Nanobody variants against a MIP18 family-like domain-containing protein

The target was a MIP18 family-like domain-containing protein: MVTKEEVIEVLKSCYDPEIPINIIDLGLVYGIEIKEDRVHIKMTLTAPGCPMGGLIAEDVKRKVEAIKGVKEAEVELVWEPPWTPDRISEDAMRKITE

Starting nanobody, numbered sequentially along the chain: QVQLVETGGGLVQPGGSLRLSCTASGFTSDLFWMNWVRQAPGKGLEWLSGIDGEGYLITYADSVKGRFTISRDNAKNTLYLQMNSLQPDDTAVYFCAKKEFSLQGGRIRILRDIWGQGTQVTVSS

In silico complex, binder last:
């Protein structure tokens, strides 16, 4: 059975197209739900209306489905609540402002 | 008005444990990155640990890794620091903190740190 920790680790390999920092460190992941072998990811992007949204969602889906024990992943892009930089980790913020 | 209030400090023996709490009020419902920092007598600020709004990412300074545990209860707008195996050099004022940002023309600028008045932890026999 897949764990939330396994999903989070994989999501650290997924990146925002505007800021080359992973989506976990940027605070873009709003929810992870796991029901047996199915995973649902709720997330946003730093730039609403970004034309790469579909590509990023497909990248996340593919990487989560590659986890052993995951049969299907669904990615829901949302724009509410709006992402703010207050969600960024301390380490990631340091890299952005260097 | 935004406010962070630290509680739970006190005097403990070496090897003892304490649990600190930080209650946030006046913020919007955004789940932001929160930090614990401390300042020992005569020293600068030392960052200890941070946690993201959902609790998916947790980081620790090497000096406290394995002894301290950060957590949060978002229903209570409260951040915790469980401190175990305390030693005299953990004596400090402990603060919870968050950075405040502005977004101007698509650029993120750090305005200031927001932190409370702190809570004193003293480890002494």
């Amino acid at each position: 059975m897949v764990t939330k920790e396994e999903v989070i680790e994989v999501l650290k390999s997924c990146y925002d197209p505007e800021i080359p920092i992973n989506i976990i460190d940027l605070g873009l992941v709003y929810g992870i739900e796991i029901k047996e072998d199915r995973v649902h990811i709720k997330m946003t992007l730093t730039a609403p209306g970004c034309p790469m949204g579909g590509l990023i969602a497909e990248d996340v889906k593919r990487k989560v489905e590659a986890i052993k024990g995951v049969k299907e992943a669904e990615v829901e892009l949302v724009w509410e609540p709006p992402w703010t930089p207050d969600r960024i980790s301390e380490d990631a913020m340091r890299k952005i402002t260097e | 008005q935004v406010q962070l209030v630290e509680t739970g400090g006190g005097l403990v023996q070496p090897g003892g444990s304490l649990r600190l709490s930080c209650t946030a009020s006046g913020f919007t419902s955004d789940l932001f990155w929160m930090n614990w920092v401390r300042q020992a007598p005569g020293k600068g600020l030392e960052w200890l640990s941070g946690i993201d709004g959902e609790g998916y990412l947790i980081t620790y300074a090497d000096s406290v890794k394995g002894r301290f545990t950060i957590s949060r209860d978002n229903a209570k707008n409260t951040l915790y620091l469980q401190m175990n195996s305390l030693q005299p050099d953990d004596t400090a004022v402990y603060f919870c903190a968050k950075k405040e940002f502005s977004l101007q023309g698509g650029r993120i600028r750090i305005l200031r740190d927001i932190w409370g008045q702190g809570t004193q932890v003293t480890v002494s026999s």

All structures and binding outcomes described here were predicted by computer rather than measured.

Trial 1 made E54D in CDR2, where the binder's Glu54 lay against target Tyr30 and formed a salt bridge with target Arg87. The variant was a far poorer predicted binder than the starting design, which remained the baseline. No reliable binding pose emerged. Aspartate keeps the charge but is one methylene shorter, so reach probably mattered as well as charge.

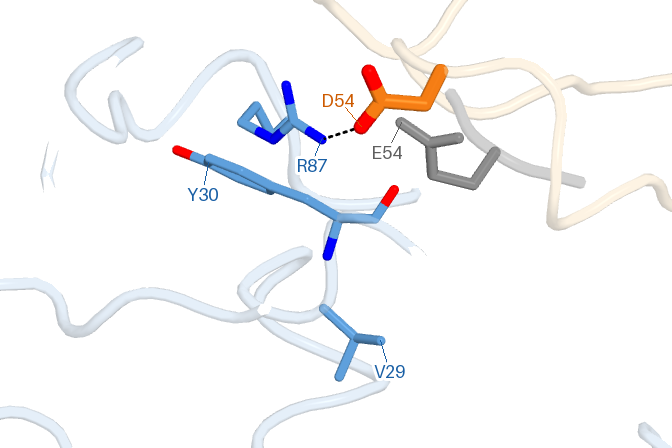
E54D near target Val29, Tyr30 and Arg87, with the old side chain gray, the new one orange and target residues blue. Throughout, dashed lines are the polar contacts of just the one model drawn; the text counts only contacts that most of the models share.

Trial 2 tested W33E in CDR1. The binder's Trp33 contacted target Ile88, Ser89 and Glu90, and its backbone hydrogen-bonded to that of target Asp86. The mutation was predicted to be severely damaging, and the nanobody could not be placed with confidence. Losing the broad indole surface and putting a negative charge near two acidic target residues could both have contributed.

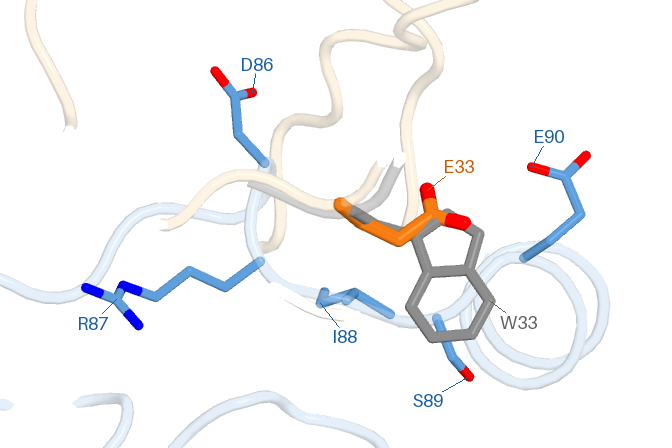
W33E overlaid on the baseline pose, with target Asp86, Arg87, Ile88, Ser89 and Glu90.

In trial 3, K99H replaced a CDR3 lysine that formed a salt bridge with Glu90 on a target helix. This variant was expected to be a much weaker binder. Its pose was uncertain, but histidine, being shorter and mostly uncharged at neutral pH, would be unlikely to preserve the ion pair.

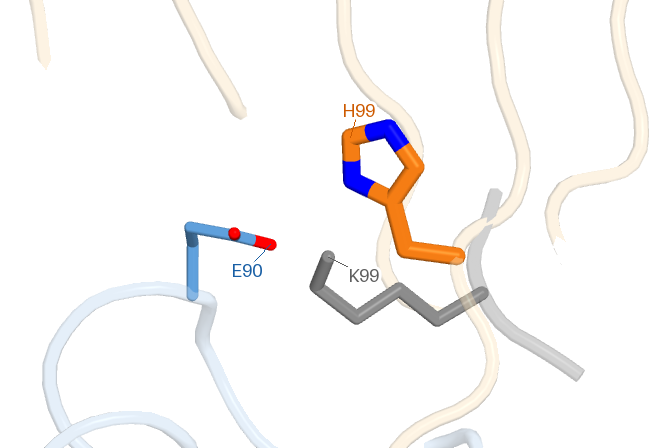
K99H overlaid on the baseline pose, with target Glu90.

Trial 4 introduced Y56D in CDR2. The binder's Tyr56 touched target Lys4, Ile8, Val29, Gly31 and Ile32, and hydrogen-bonded to the Ile32 backbone. The result was a far poorer predicted binder with no dependable pose. This patch is largely nonpolar and probably offered a carboxylate little compensation for giving up its surrounding water.

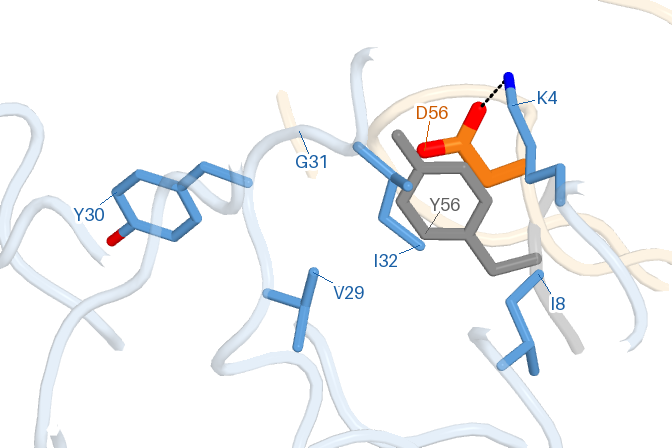
Y56D beside target Lys4, Ile8, Val29, Tyr30, Gly31 and Ile32.

Trial 5 made I108T in CDR3, where the isoleucine rested against target Pro85 and Met93. The change was predicted to be highly damaging and left the complex poorly defined. Threonine retains the branched shape but is smaller and more polar, which suggests that these helical target residues needed a hydrophobic partner here.

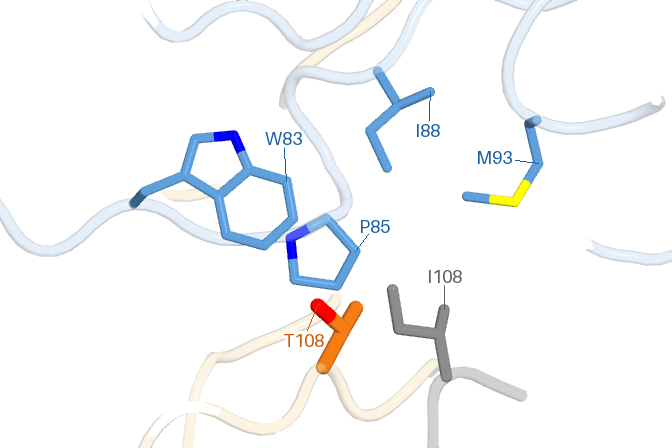
I108T overlaid on the baseline pose, with target Trp83, Pro85, Ile88 and Met93.

Trial 6 tested F101D, also in CDR3. The binder's Phe101 contacted target Pro85, Asp86 and Met93. With aspartate there, the nanobody was expected to be a far weaker binder, and no trustworthy pose was obtained. Repulsion from target Asp86 and the loss of nonpolar contact with the proline and methionine were plausible causes.

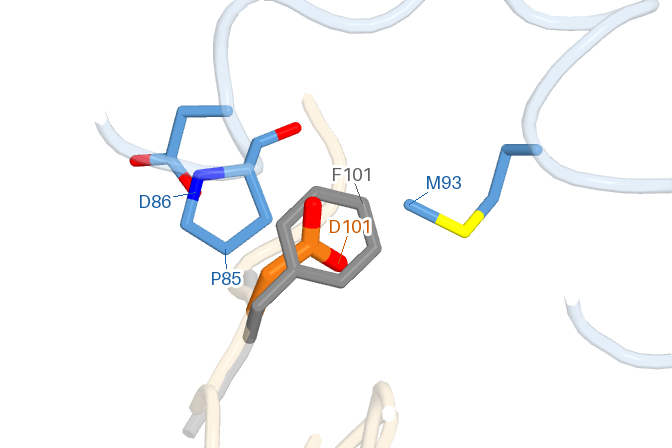
F101D overlaid on the baseline pose, with target Pro85, Asp86 and Met93.

Trial 7 made Y56I, replacing the CDR2 tyrosine that spanned target Lys4, Ile8, Val29, Gly31 and Ile32 and bonded to the Ile32 backbone. The variant was a better predicted binder and became the baseline. Ile56 lay against target Ile8, Val29, Tyr30 and Gly31, while the binder's Leu31 gained contact with target Arg87. The tyrosine's hydrogen bond was evidently dispensable. Considered alongside the aspartate variant, this suggests that the patch between target helix and strand favored a compact hydrophobic side chain.

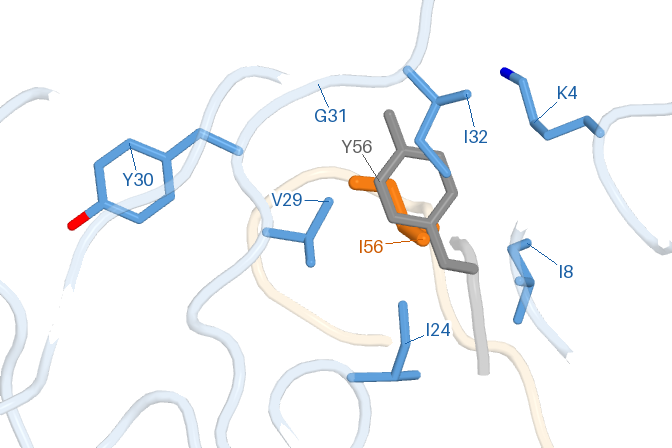
Y56I among target Lys4, Ile8, Ile24, Val29, Tyr30, Gly31 and Ile32.

In trial 8, F32I changed a CDR1 phenylalanine that leaned on target Asp86. Relative to the Y56I baseline, the mutation was predicted to be severely damaging. No pose was certain enough to interpret. Hydrophobicity alone seemed insufficient here, perhaps because a flat ring fitted the target or supported the loop in a way that a branched side chain could not.

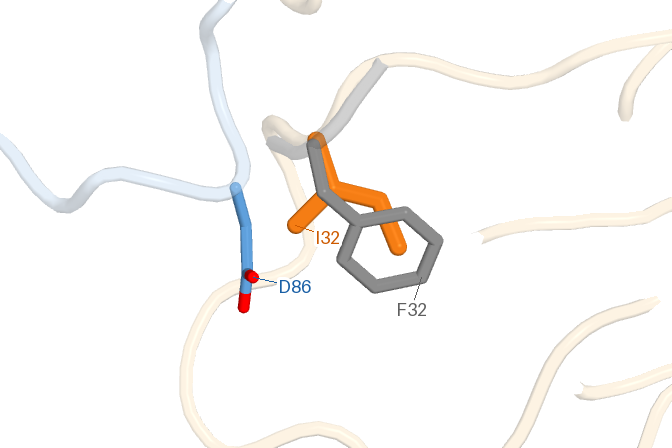
F32I next to target Asp86.

Trial 9 tested L57F in CDR2, where the leucine touched Ile24 and Asp25 on a target helix. This gave a much poorer predicted binder whose position on the target was unresolved. The larger, more rigid ring may not have fitted the space that leucine occupied.

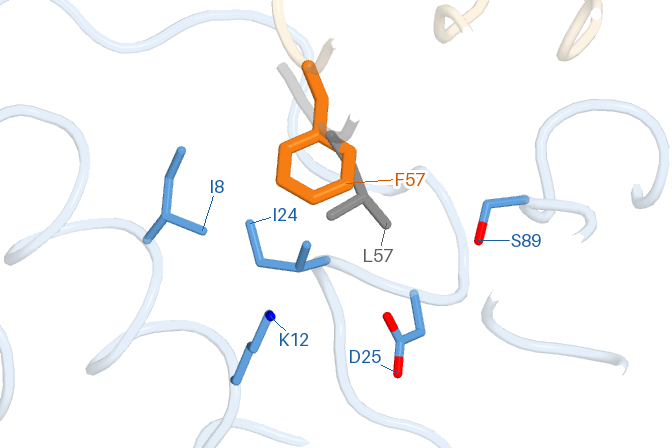
L57F with target Ile8, Lys12, Ile24, Asp25 and Ser89.

Trial 10 made F101Y, adding a hydroxyl to the CDR3 ring that met target Pro85, Asp86 and Met93. The mutation was predicted to be tolerated, with about the same result as the baseline, and was not carried forward. Tyr101 kept those contacts and formed a hydrogen bond from its backbone to target Asp86. Neither that bond nor the hydroxyl appeared to bring a net benefit.

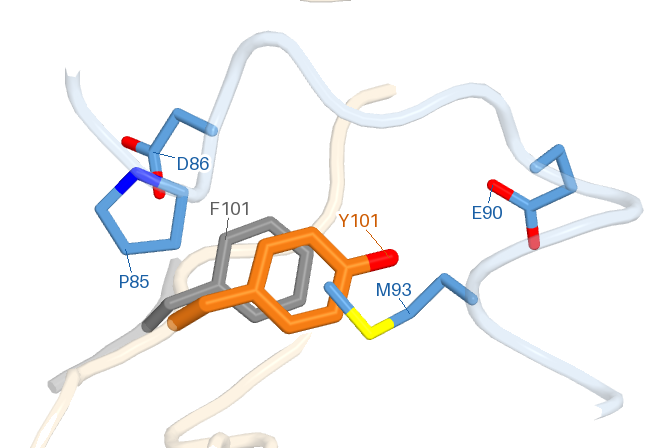
F101Y beside target Pro85, Asp86, Glu90 and Met93.

Trial 11 introduced D30N in CDR1, at an aspartate with no consistent target contact. The change was predicted to be advantageous and joined Y56I in the baseline. Asn30 made no persistent contact either, although the binder's Ile108 exchanged its contact with target Pro85 for contacts with Ile19 and Ile88. The contacts did not directly explain the gain. Removing a negative charge may have eased the approach to an acidic part of the target or altered the loop's preferred shape.

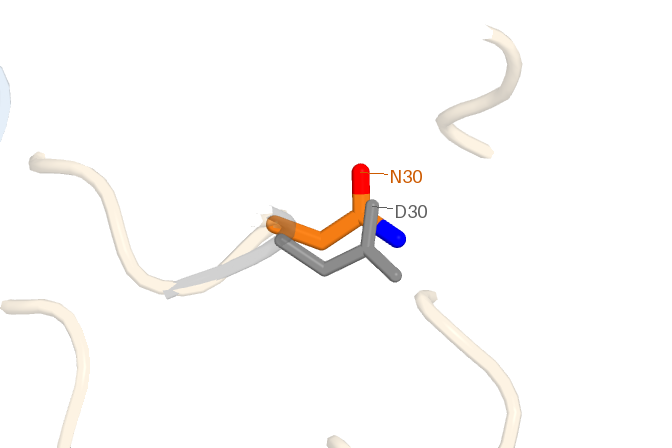
D30N, with no target residue near enough to be drawn.

Trial 12 tested W33N. The CDR1 tryptophan still lay along target Ile88, Ser89 and Glu90 and shared a backbone hydrogen bond with target Asp86. The variant was expected to be a far weaker binder and had no well-defined pose. Since a neutral replacement was also costly, charge was unlikely to be the whole explanation for W33E. The large aromatic surface was probably needed in its own right.

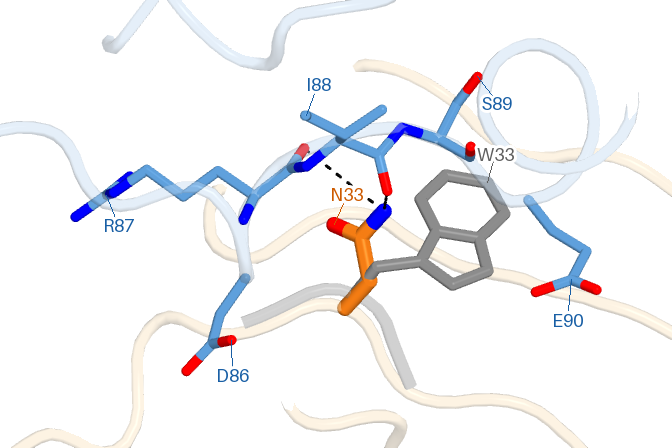
W33N with target Asp86, Arg87, Ile88, Ser89 and Glu90.

In trial 13, K99N replaced a CDR3 lysine that, in this baseline, only grazed target Asp86 and Glu90. The outcome was a much poorer predicted binder that could not be reliably positioned. Such light contacts did not account for the size of the loss. Together with K99H, it suggested that a long, positively charged side chain mattered near these acids even without a close salt bridge.

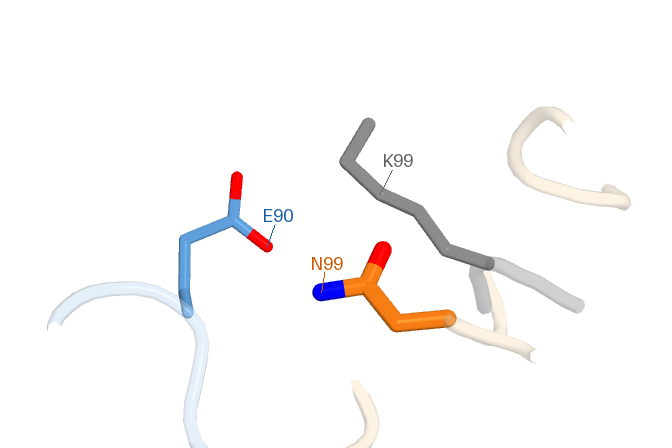
K99N overlaid on the baseline pose, with target Glu90.

Trial 14 made F32Y at the CDR1 phenylalanine resting on target Asp86. This was predicted to be damaging, though less so than isoleucine had been. Tyr32 still touched Asp86, so the contacts left the decline unexplained. The ring probably preserved the fit, while the hydroxyl may have been awkward to accommodate.

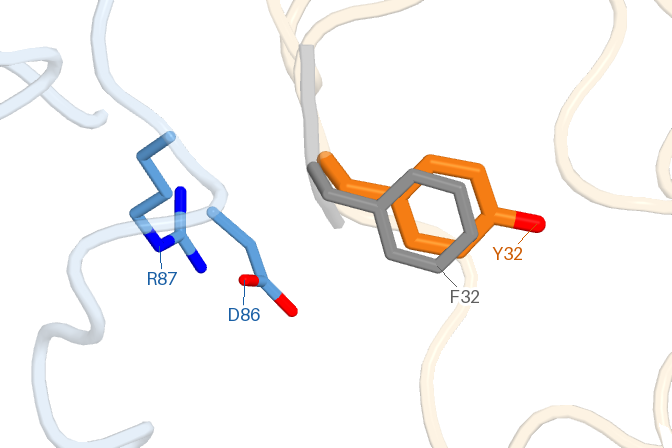
F32Y near target Asp86 and Arg87.

Trial 15 tested F101V in CDR3, where the phenylalanine now contacted target Pro85 and Met93. The variant was a far better predicted binder, and the mutation was kept alongside D30N and Y56I. Val101 touched target Pro85, Asp86 and Met93, and its backbone hydrogen-bonded to Asp86. Elsewhere in the binder, Asn35 gained contact and a hydrogen bond with target Glu90, and Ile108 reached target Ile96. Tyr101 had also made a backbone bond to Asp86 without benefit, so that bond alone was an unlikely cause. More plausibly, a smaller nonpolar side chain let the surrounding loops settle closer to the target.

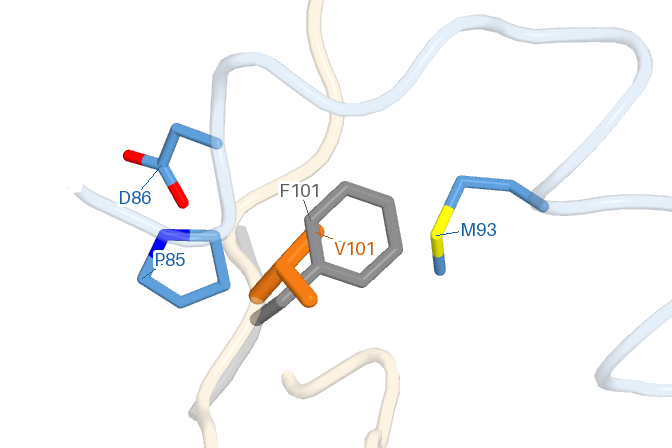
F101V beside target Pro85, Asp86 and Met93.

Trial 16 introduced L31N at the CDR1 leucine lying against target Arg87. The nanobody was expected to be about as strong a binder as the baseline, and leucine was retained. Asn31 made only marginal contact with the arginine, suggesting that the leucine's contact contributed little.

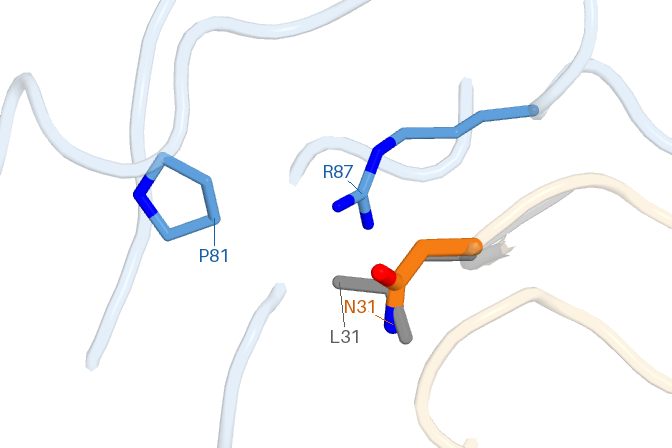
L31N with target Pro81 and Arg87.

Trial 17 made V101R, replacing the CDR3 valine that touched target Pro85, Asp86 and Met93 and bonded through its backbone to Asp86. The variant was a poorer predicted binder, so valine stayed. Arg101 kept the backbone bond, contacted target Pro85, Ile88 and Met93, hydrogen-bonded to the backbones of Pro85 and Ile88, and formed a salt bridge with target Glu90. The binder's Lys99 also gained contact with Glu90, but its Asn35 lost both contact and hydrogen bond there, and its Leu103 parted from target Trp83. The new polar interactions probably did not repay those losses and the cost of burying a bulky charged group.

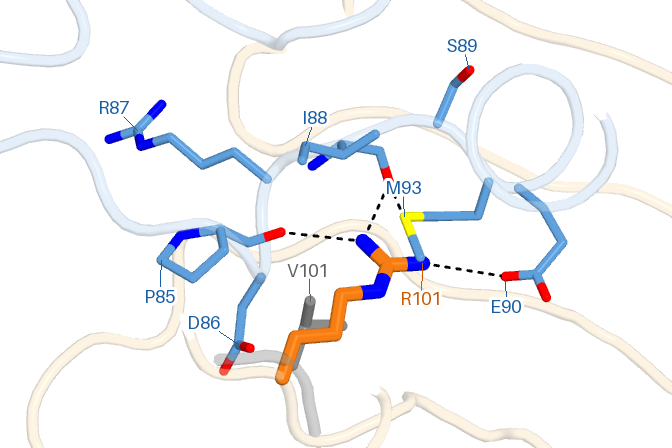
V101R among target Pro85, Asp86, Arg87, Ile88, Ser89, Glu90 and Met93.

The best design overall was D30N+Y56I+F101V, a far better predicted binder than the start, with a confidently modelled interface.

Its sequence was: QVQLVETGGGLVQPGGSLRLSCTASGFTSNLFWMNWVRQAPGKGLEWLSGIDGEGILITYADSVKGRFTISRDNAKNTLYLQMNSLQPDDTAVYFCAKKEVSLQGGRIRILRDIWGQGTQVTVSS

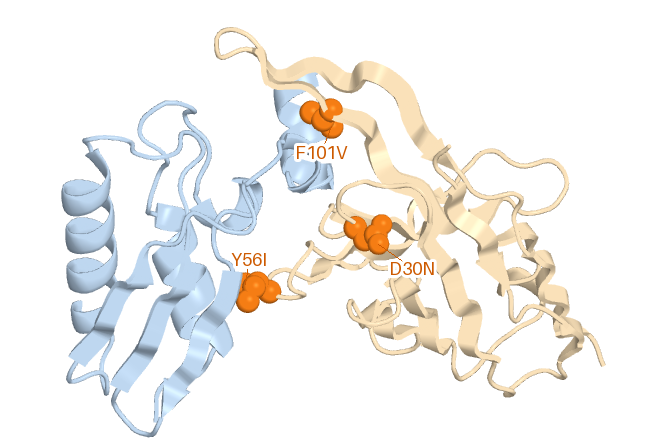
The whole final complex, with the target pale blue, the binder pale orange and the side chains changed by D30N+Y56I+F101V as orange spheres.

The predictions favored a binder that met the target stretch from Pro85 to Met93 with aromatic surface and complementary charge. In CDR1, this meant Phe32 against target Asp86 and Trp33 along target Ile88 to Glu90. Long charged side chains were preferred at binder Glu54, opposite target Arg87, and at binder Lys99, opposite target Glu90. The binder's Lys98 paired with target Asp86 and its Asn35 bonded to target Glu90, although neither position was varied.

Elsewhere, the predictions favored compact aliphatic binder residues: Ile56 against target Ile8, Tyr30 and Gly31, Leu57 against target Ile24, and Val101 and Ile108 around target Met93. The binder's Leu103 and Ile110 extended this nonpolar surface but were not tested. Asparagine was preferred to aspartate at binder position 30, and position 31 accepted leucine or asparagine. The changes to avoid in the binder were shortening Glu54, replacing Lys99 with a shorter neutral residue, putting the tested polar or charged residues at 33, 56 or 108, placing either charge at 101, swapping Leu57 for phenylalanine, and removing or hydroxylating the ring of Phe32.